# Mutating a minibinder against a virion structural protein

The starting design was an 81-residue minibinder set against a virion structural protein from Pseudomonadota.

Target sequence, possibly a single domain: MTTFNYPSTAATATRLLKRFGAPAELIRADGPPVYNPETGTTEPAETTVQTTAAVFDFDQKYIDGTLVLQGDKQAFCAPGQRVEQGNKLNYKDDTGSMRVAQVVAVKPIAPAGTPVLYVAQIRG

Starting binder: DDEKAELEKLAAIIRDALKKKKKSFTVEFNGKTVEFSEDDVGFEDLVEVIEQFEDASSDEELDALLAILLLVYYIYLKKKQ

Modelled complex:
């Protein structure tokens, strides 16, 4: 039986992101708990990790006003950092400015458990 | 769904063009015209992705190739803007 070449597939995605993507920060609420005197509660600290992302507008035909809103973007993220709904992504926008968006949905692309890409819908 | 089917059609058109050894070809996808050229950065990555479709035997493997193809599509589309 011919087996699918998972390392080649992952390498292709990595090369494309390195070549055409930009450095980005993935922000997670998974740090050590800290007391917040403004709220009186203990909350997980935010952590920041470096990743690479290529960010594009959705094609207009996918904007339905409910699941995909005008202004949502599609972020193709490197496999080395797991991306989950509820994270934030600090990315370079079309003007060259850094912008923080919410990760509202993620499709992990990980055939046979080998991560190749995270395809994220971002908003904000 | 519709996106997966459209991406599979895109893959088939590109594969046919590559078998015919075309150096440059255009494809309509999502109502837009996209040009793929041997001289573009990333063309060899496109070729590698298209060649891997022959080895895909599961939905998971196909989904991985289609996700990469979609990434290549957006890269080429942005090049035109």
């Amino acid at each position: 039986m011919t087996t699918f070449n998972y390392p080649s597939t992952a390498a292709t995605a990595t090369r494309l992101l390195k070549r055409f993507g930009a450095p980005a920060e993935l922000i997670r609420a998974d740090g050590p708990p800290v007391y917040n005197p403004e709220t009186g509660t203990t909350e997980p600290a935010e952590t920041t990790v470096q990743t690479t992302a290529a960010v594009f507008d959705f094609d207009q035909k996918y904007i339905d006003g409910t699941l995909v809103l005008q202004g949502d973007k599609q972020a193709f993220c490197a496999p080395g950092q797991r991306v989950e709904q509820g994270n934030k992504l600090n990315y370079k926008d079309d003007t060259g400015s850094m912008r923080v968006a919410q990760v509202v949905a993620v499709k992990p692309i990980a055939p046979a458990g080998t991560p190749v890409l995270y395809v994220a819908q971002i908003r904000g | 769904d519709d996106e997966k089917a459209e991406l599979e059609k895109l893959a088939a058109i590109i594969r046919d063009a590559l078998k015919k050894k075309k150096k440059s070809f255009t494809v309509e996808f999502n109502g837009k015209t996209v040009e793929f050229s041997e001289d573009d950065v990333g063309f060899e990555d496109l070729v590698e992705v298209i060649e891997q479709f022959e080895d895909a035997s599961s939905d998971e493997e196909l989904d991985a190739l289609l996700a990469i193809l979609l990434l290549v599509y957006y890269i080429y589309l942005k090049k035109k803007q």

The binder's third helix laid Ile68, Leu71, Tyr74 and Ile75 along a largely hydrophobic surface of target helices and strands. Its second helix presented acidic side chains to the target's Arg15 and Arg19.

Nothing here was measured: the structures were predicted, and the binding changes came from a computational assessment of them. Each mutant was built on, and compared with, the best design so far, called the incumbent.

## Ile68Tyr and Leu70His

In the third helix, Ile68 touched target Thr9, Ala13 and Val116, while Leu70 rested on target Phe76. Together, Ile68Tyr and Leu70His were predicted to be detrimental to binding and were dropped. Tyrosine added contacts, including a hydrogen bond to the Thr9 backbone, but binder Ala64 and Lys78 each lost an interaction. The ring may have shifted the helix, though histidine could share the blame.

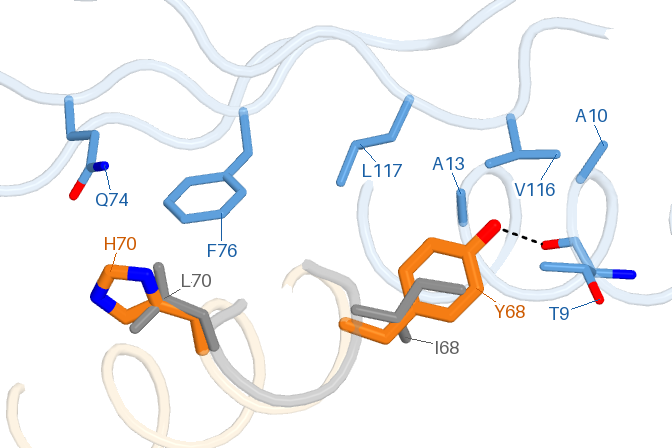
Ile68Tyr and Leu70His near target Thr9, Ala13 and Phe76, with old side chains gray, new ones orange and target residues blue. Each close-up shows one of several predicted models, with close polar atoms joined by dashes; the text goes by what most predictions agree on, which may be fewer bonds.

## Ala67Ile

Ala67, in the same helix, lay against target Ile109. In the model, Ala67Ile made for an essentially unchanged binder, so the incumbent stayed. The larger side chain found no partner beyond Ile109.

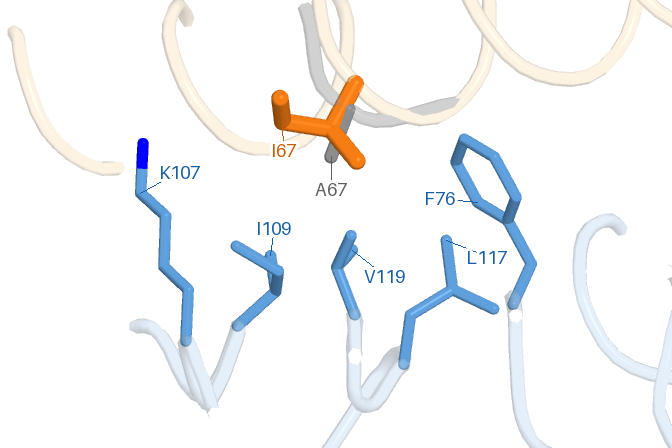
Ala67Ile beside target Lys107, Ile109 and Val119.

## Glu48Gln and Gln52Leu

In the second helix, Glu48 bonded to target Thr12 and Arg15, and Gln52 to target Ser8 and Thr9. Predicted affinity following Glu48Gln and Gln52Leu turned out about the same, and neither was kept. The Arg15 salt bridge became a hydrogen bond and leucine simply leaned on Thr9, suggesting that the original polar bonds were replaceable.

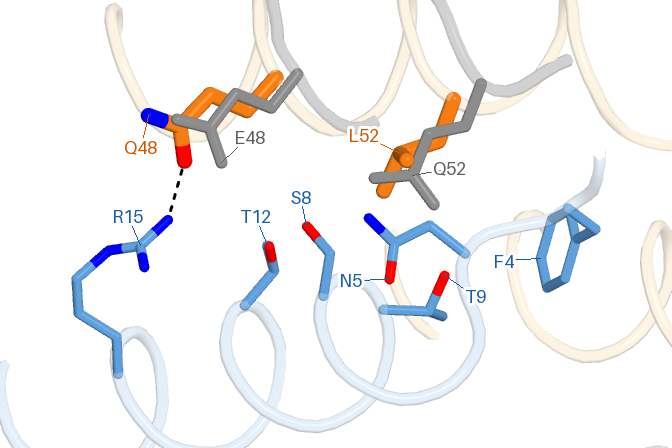
Glu48Gln and Gln52Leu facing target Ser8, Thr9, Thr12 and Arg15.

## Glu61Trp

Glu61, early in the third helix, touched target Phe4 and hydrogen-bonded to target Tyr6. Glu61Trp was predicted to be neutral and was set aside. Tryptophan also reached target Thr9 and Pro111 but lost the hydrogen bond, perhaps an even trade.

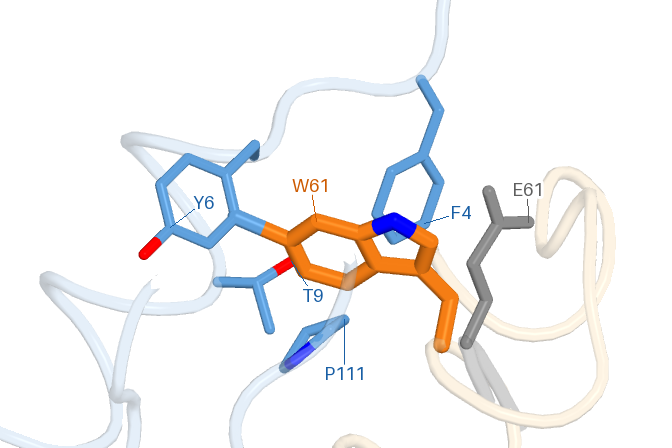
Glu61Trp among target Phe4, Tyr6, Thr9 and Pro111.

## Tyr74Leu

Farther along that helix, Tyr74 lay on target Phe56 and Phe76 and hydrogen-bonded to target Gln74. Tyr74Leu made for a better predicted binder, which became the incumbent. Leucine kept both aromatic neighbors without the hydrogen bond, so a compact nonpolar side chain may have fitted more comfortably.

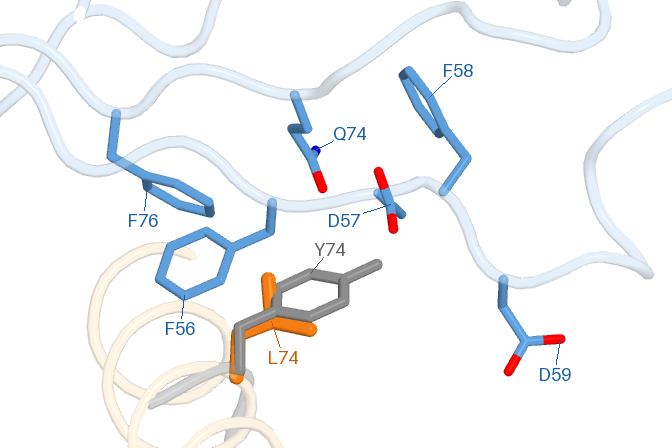
Tyr74Leu near target Phe56, Gln74 and Phe76.

## Asp63Asn and Ala67Met

The third helix's Asp63 only grazed target Lys107, while Ala67 met target Ile109. Computed affinity following Asp63Asn and Ala67Met was roughly unchanged, and the incumbent stood. Asparagine brushed Ile109, and methionine, like isoleucine before it, gained no new partner.

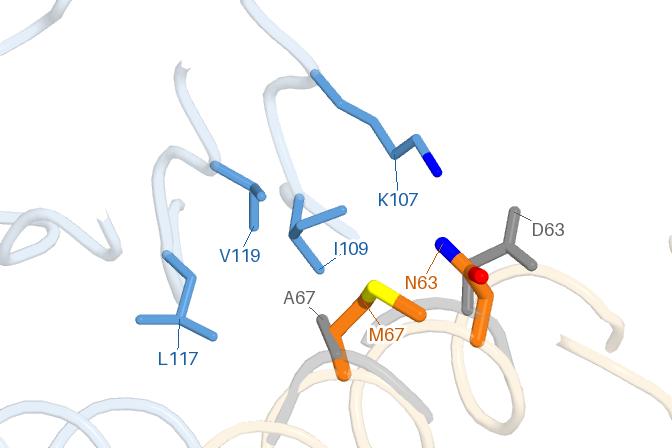
Asp63Asn and Ala67Met beside target Lys107 and Ile109.

## Asp45Phe and Glu48Asp

In the second helix, Asp45 touched target Leu16 and formed salt bridges with Arg15 and Arg19, while Glu48 held target Thr12 and Arg15. Asp45Phe with Glu48Asp was predicted to be neutral and was not adopted. Asp48 preserved the glutamate's bonds. Phe45 settled against target Arg15, Leu16 and Phe20, possibly offsetting its lost salt bridges.

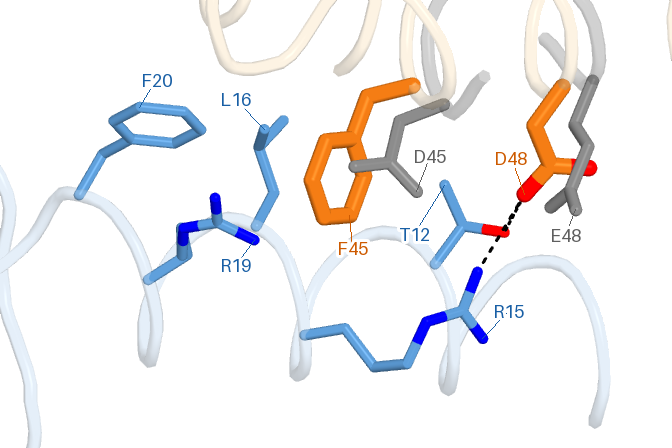
Asp45Phe and Glu48Asp facing target Thr12, Arg15, Leu16 and Phe20.

## Ala56Phe and Glu61Phe

Ala56, in the loop before the third helix, touched target Phe4, and Glu61 engaged target Phe4 and Tyr6. Ala56Phe with Glu61Phe made for a worse binder in the model and was discarded. The rings reached only the same partners, and the Tyr6 hydrogen bond vanished. Since Glu61Trp had tolerated that loss, crowding at binder position 56 was a plausible cause.

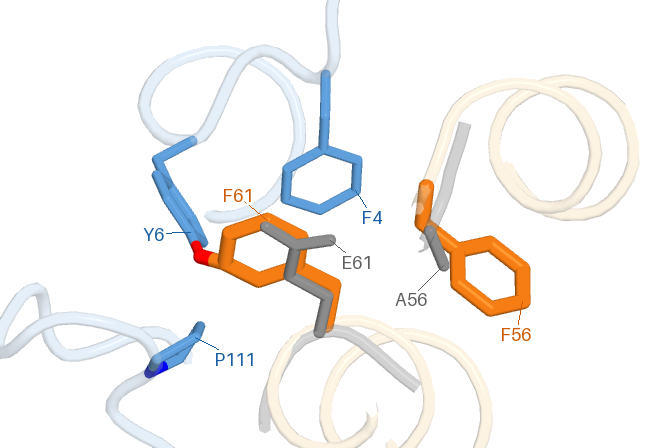
Ala56Phe and Glu61Phe near target Phe4, Tyr6 and Pro111.

## Leu70Ser

Leu70 sat mid-helix against target Phe76. Modelled affinity following Leu70Ser turned out much the same, and leucine stayed. Serine scarcely reached Phe76, implying that this contact had contributed little.

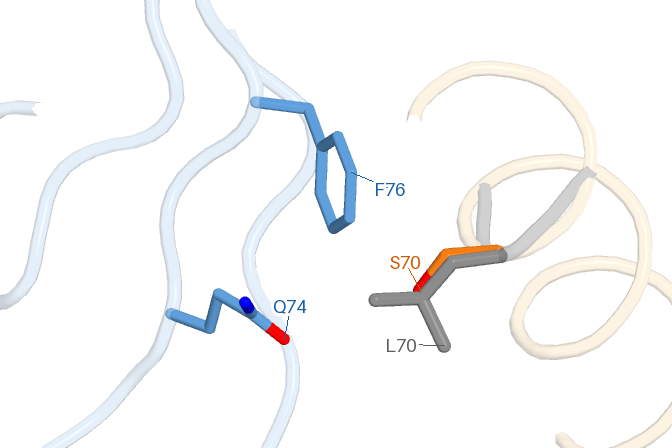
Leu70Ser beside target Gln74 and Phe76.

## Asp45Asn and Ala56Gln

Asp45 paired with target Arg15 and Arg19, and Ala56 met target Phe4. Applied together, Asp45Asn and Ala56Gln were predicted to harm binding and were rejected. Asn45 traded the salt bridges for a hydrogen bond to Arg15. Gln56 still touched Phe4, but binder Glu61 lost its bond to target Tyr6. The Asp45Phe mutant had tolerated losing the charge, so suspicion again fell on enlarging Ala56, though no mutant isolated it.

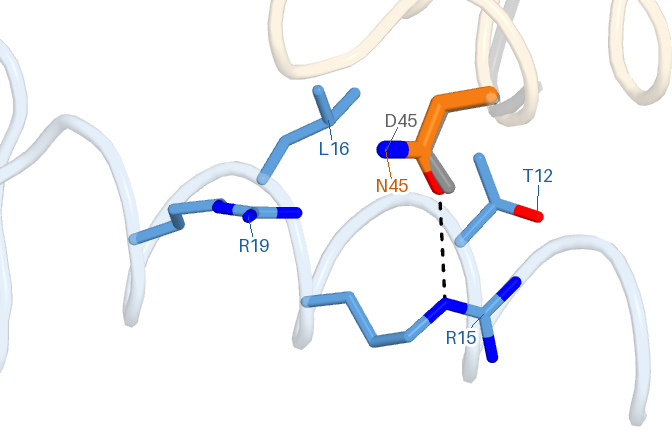
Asp45Asn facing target Thr12, Arg15, Leu16 and Arg19.

## Leu70Val

Leu70Val shortened the leucine resting on target Phe76. It made for a worse predicted binder and was dropped. Valine still touched Phe76, so its contacts did not explain the result. Its β-branched shape, generally unfavorable in helices, was one possible reason.

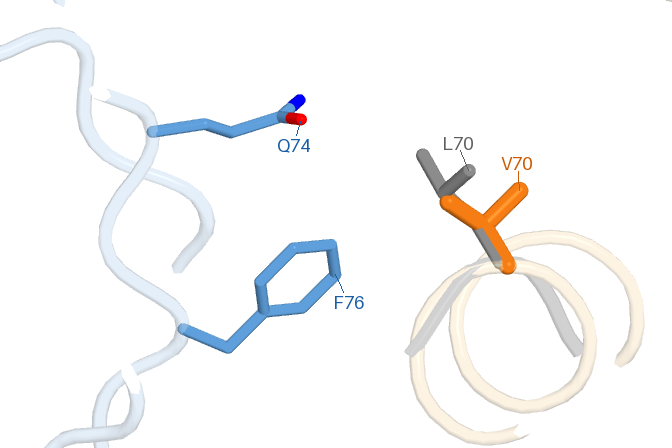
Leu70Val beside target Gln74 and Phe76.

## Asp45Glu and Glu48Asp

Asp45 and Glu48 both formed salt bridges with target Arg15. Predicted affinity following Asp45Glu and Glu48Asp turned out about level, leaving the incumbent in place. Both kept their salt bridges, while Glu45 gained contact with target Thr12 and Asp48 lost its bond there, changes that may have cancelled.

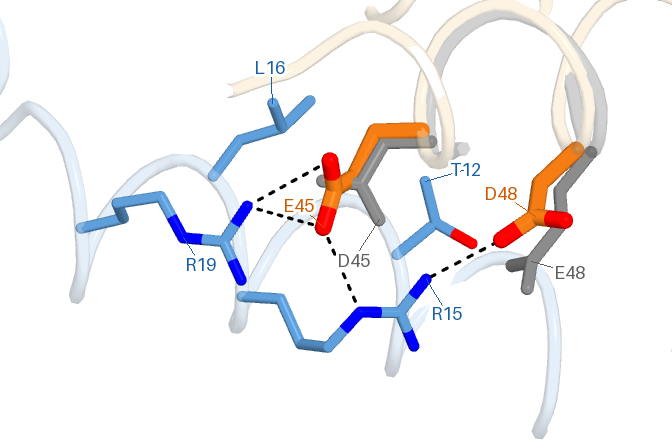
Asp45Glu and Glu48Asp near target Thr12, Arg15, Leu16 and Arg19.

## Leu70Ile and Leu71Pro

Leu70 touched only target Phe76, whereas Leu71 nestled among target Leu16, Leu17, Phe56 and Phe76. Leu70Ile with Leu71Pro was predicted to be severely detrimental and was rejected. Isoleucine retained Phe76, but proline lost both target leucines. Proline also interrupts a helix's backbone hydrogen bonding, making it the likelier culprit, although β-branching at position 70 may have contributed.

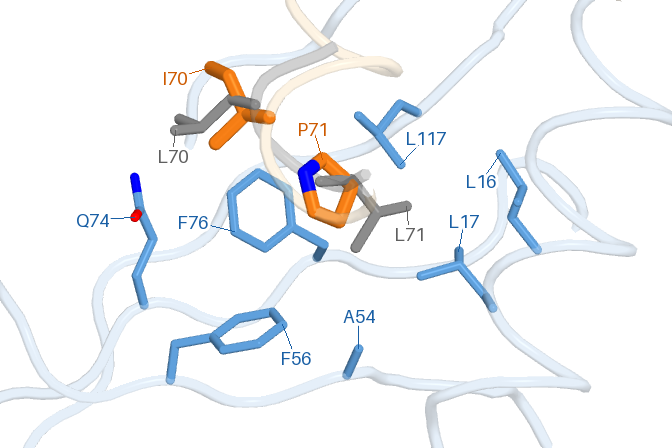
Leu70Ile and Leu71Pro among target Leu16, Leu17, Phe56 and Phe76.

## Val41Pro and Leu71Phe

Val41, in a loop, touched target Arg19 and Phe20, and Leu71 occupied the hydrophobic pocket just described. Val41Pro with Leu71Phe made for a better binder in the model, and both were carried forward. Proline kept valine's partners, while phenylalanine kept leucine's and added target Ala54 and Leu117. A better-filled pocket was the likely reason, but neither mutation was tested alone.

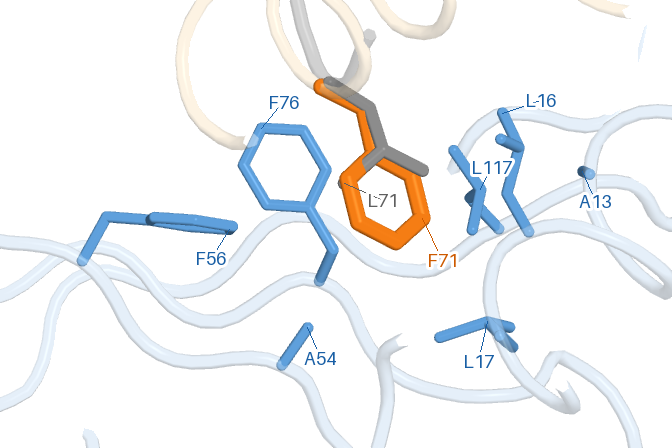
Leu71Phe among target Leu16, Leu17, Ala54, Phe56, Phe76 and Leu117.

## Asp45Glu and Leu70Lys

Asp45 now contacted target Thr12, Arg15 and Leu16, and Leu70 still met target Phe76. Predicted affinity following Asp45Glu and Leu70Lys turned out higher, and this mutant became the incumbent. Glu45 kept the same partners, while lysine lay along Phe76 and hydrogen-bonded to target Gln74. A long chain with a polar tip may have suited that spot, though the credit belonged to the pair.

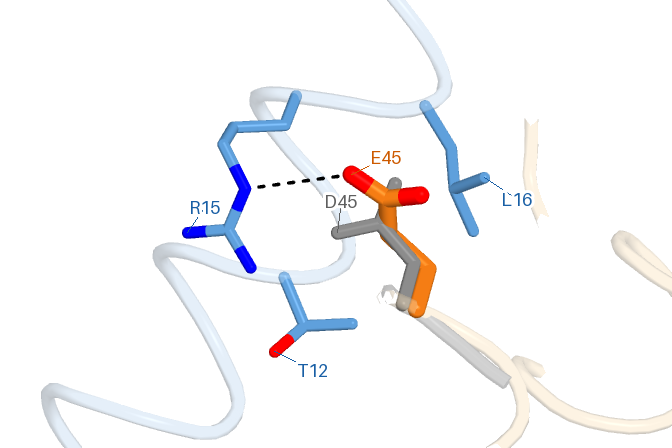
Asp45Glu facing target Thr12, Arg15 and Leu16.

## Ile68Leu

Ile68 still sat against target Thr9, Ala13 and Val116. Ile68Leu was predicted to be neutral and was not retained. Leucine lost Thr9 but kept the nonpolar partners, which apparently sufficed.

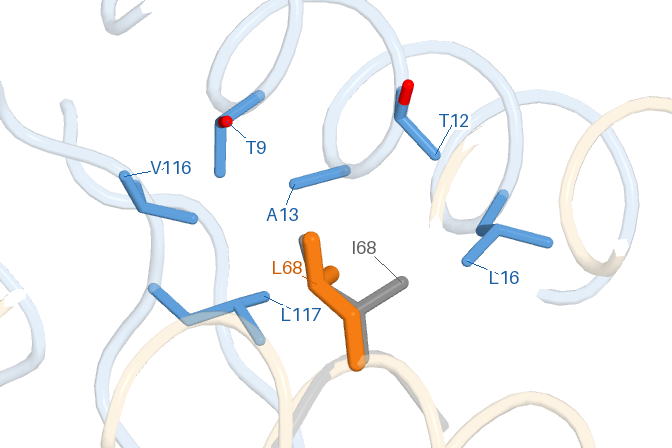
Ile68Leu near target Thr9, Ala13 and Val116.

## Lys32His and Asp63Tyr

Lys32, on the second strand, formed a salt bridge with target Asp59, and Asp63 by now had one with target Lys107. Lys32His with Asp63Tyr left predicted binding about unchanged, so the incumbent stayed. Histidine hydrogen-bonded to Asp59 and tyrosine found no lasting contact, suggesting that these bridges mattered little.

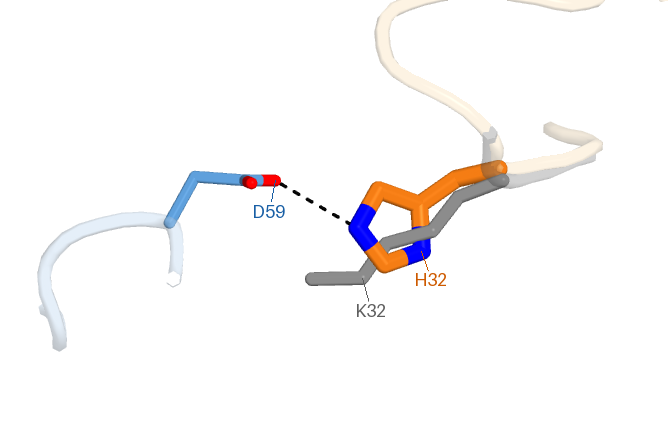
Lys32His beside target Asp59.

## The final design

The best design carried Val41Pro, Asp45Glu, Leu70Lys, Leu71Phe and Tyr74Leu. It was predicted to bind far better than the start, with a confidently modelled interface.

Final binder: DDEKAELEKLAAIIRDALKKKKKSFTVEFNGKTVEFSEDDPGFEELVEVIEQFEDASSDEELDALLAILKFVYLIYLKKKQ

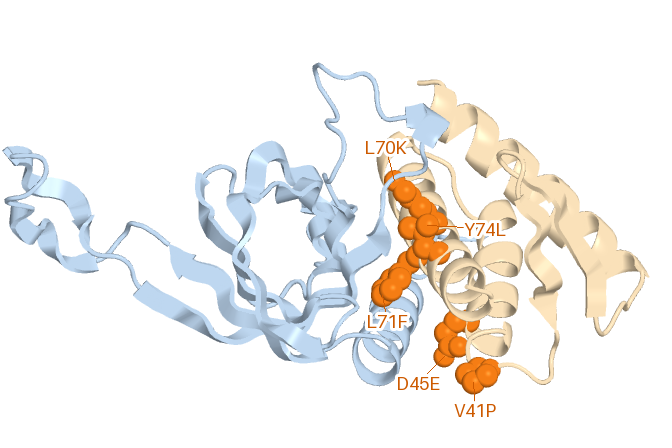
The final complex, with the target pale blue, the binder pale orange and mutated side chains as orange spheres.

## What the predictions favored

The predictions favored an intact third helix with a hydrophobic face: isoleucine or leucine at binder position 68, phenylalanine in the pocket at 71, and leucine rather than tyrosine at 74. Phe71 arrived with proline in the loop at 41. Alongside this core, lysine at 70 and glutamate at 45 were favored together, reaching target Gln74 and Arg15 respectively.

Extra bulk at binder positions 61 and 67 brought no predicted gain, and several salt bridges appeared replaceable. The predictions argued against valine at 70 and, from paired mutations only, against proline at 71 above all, larger residues at 56, and tyrosine at 68 combined with histidine at 70.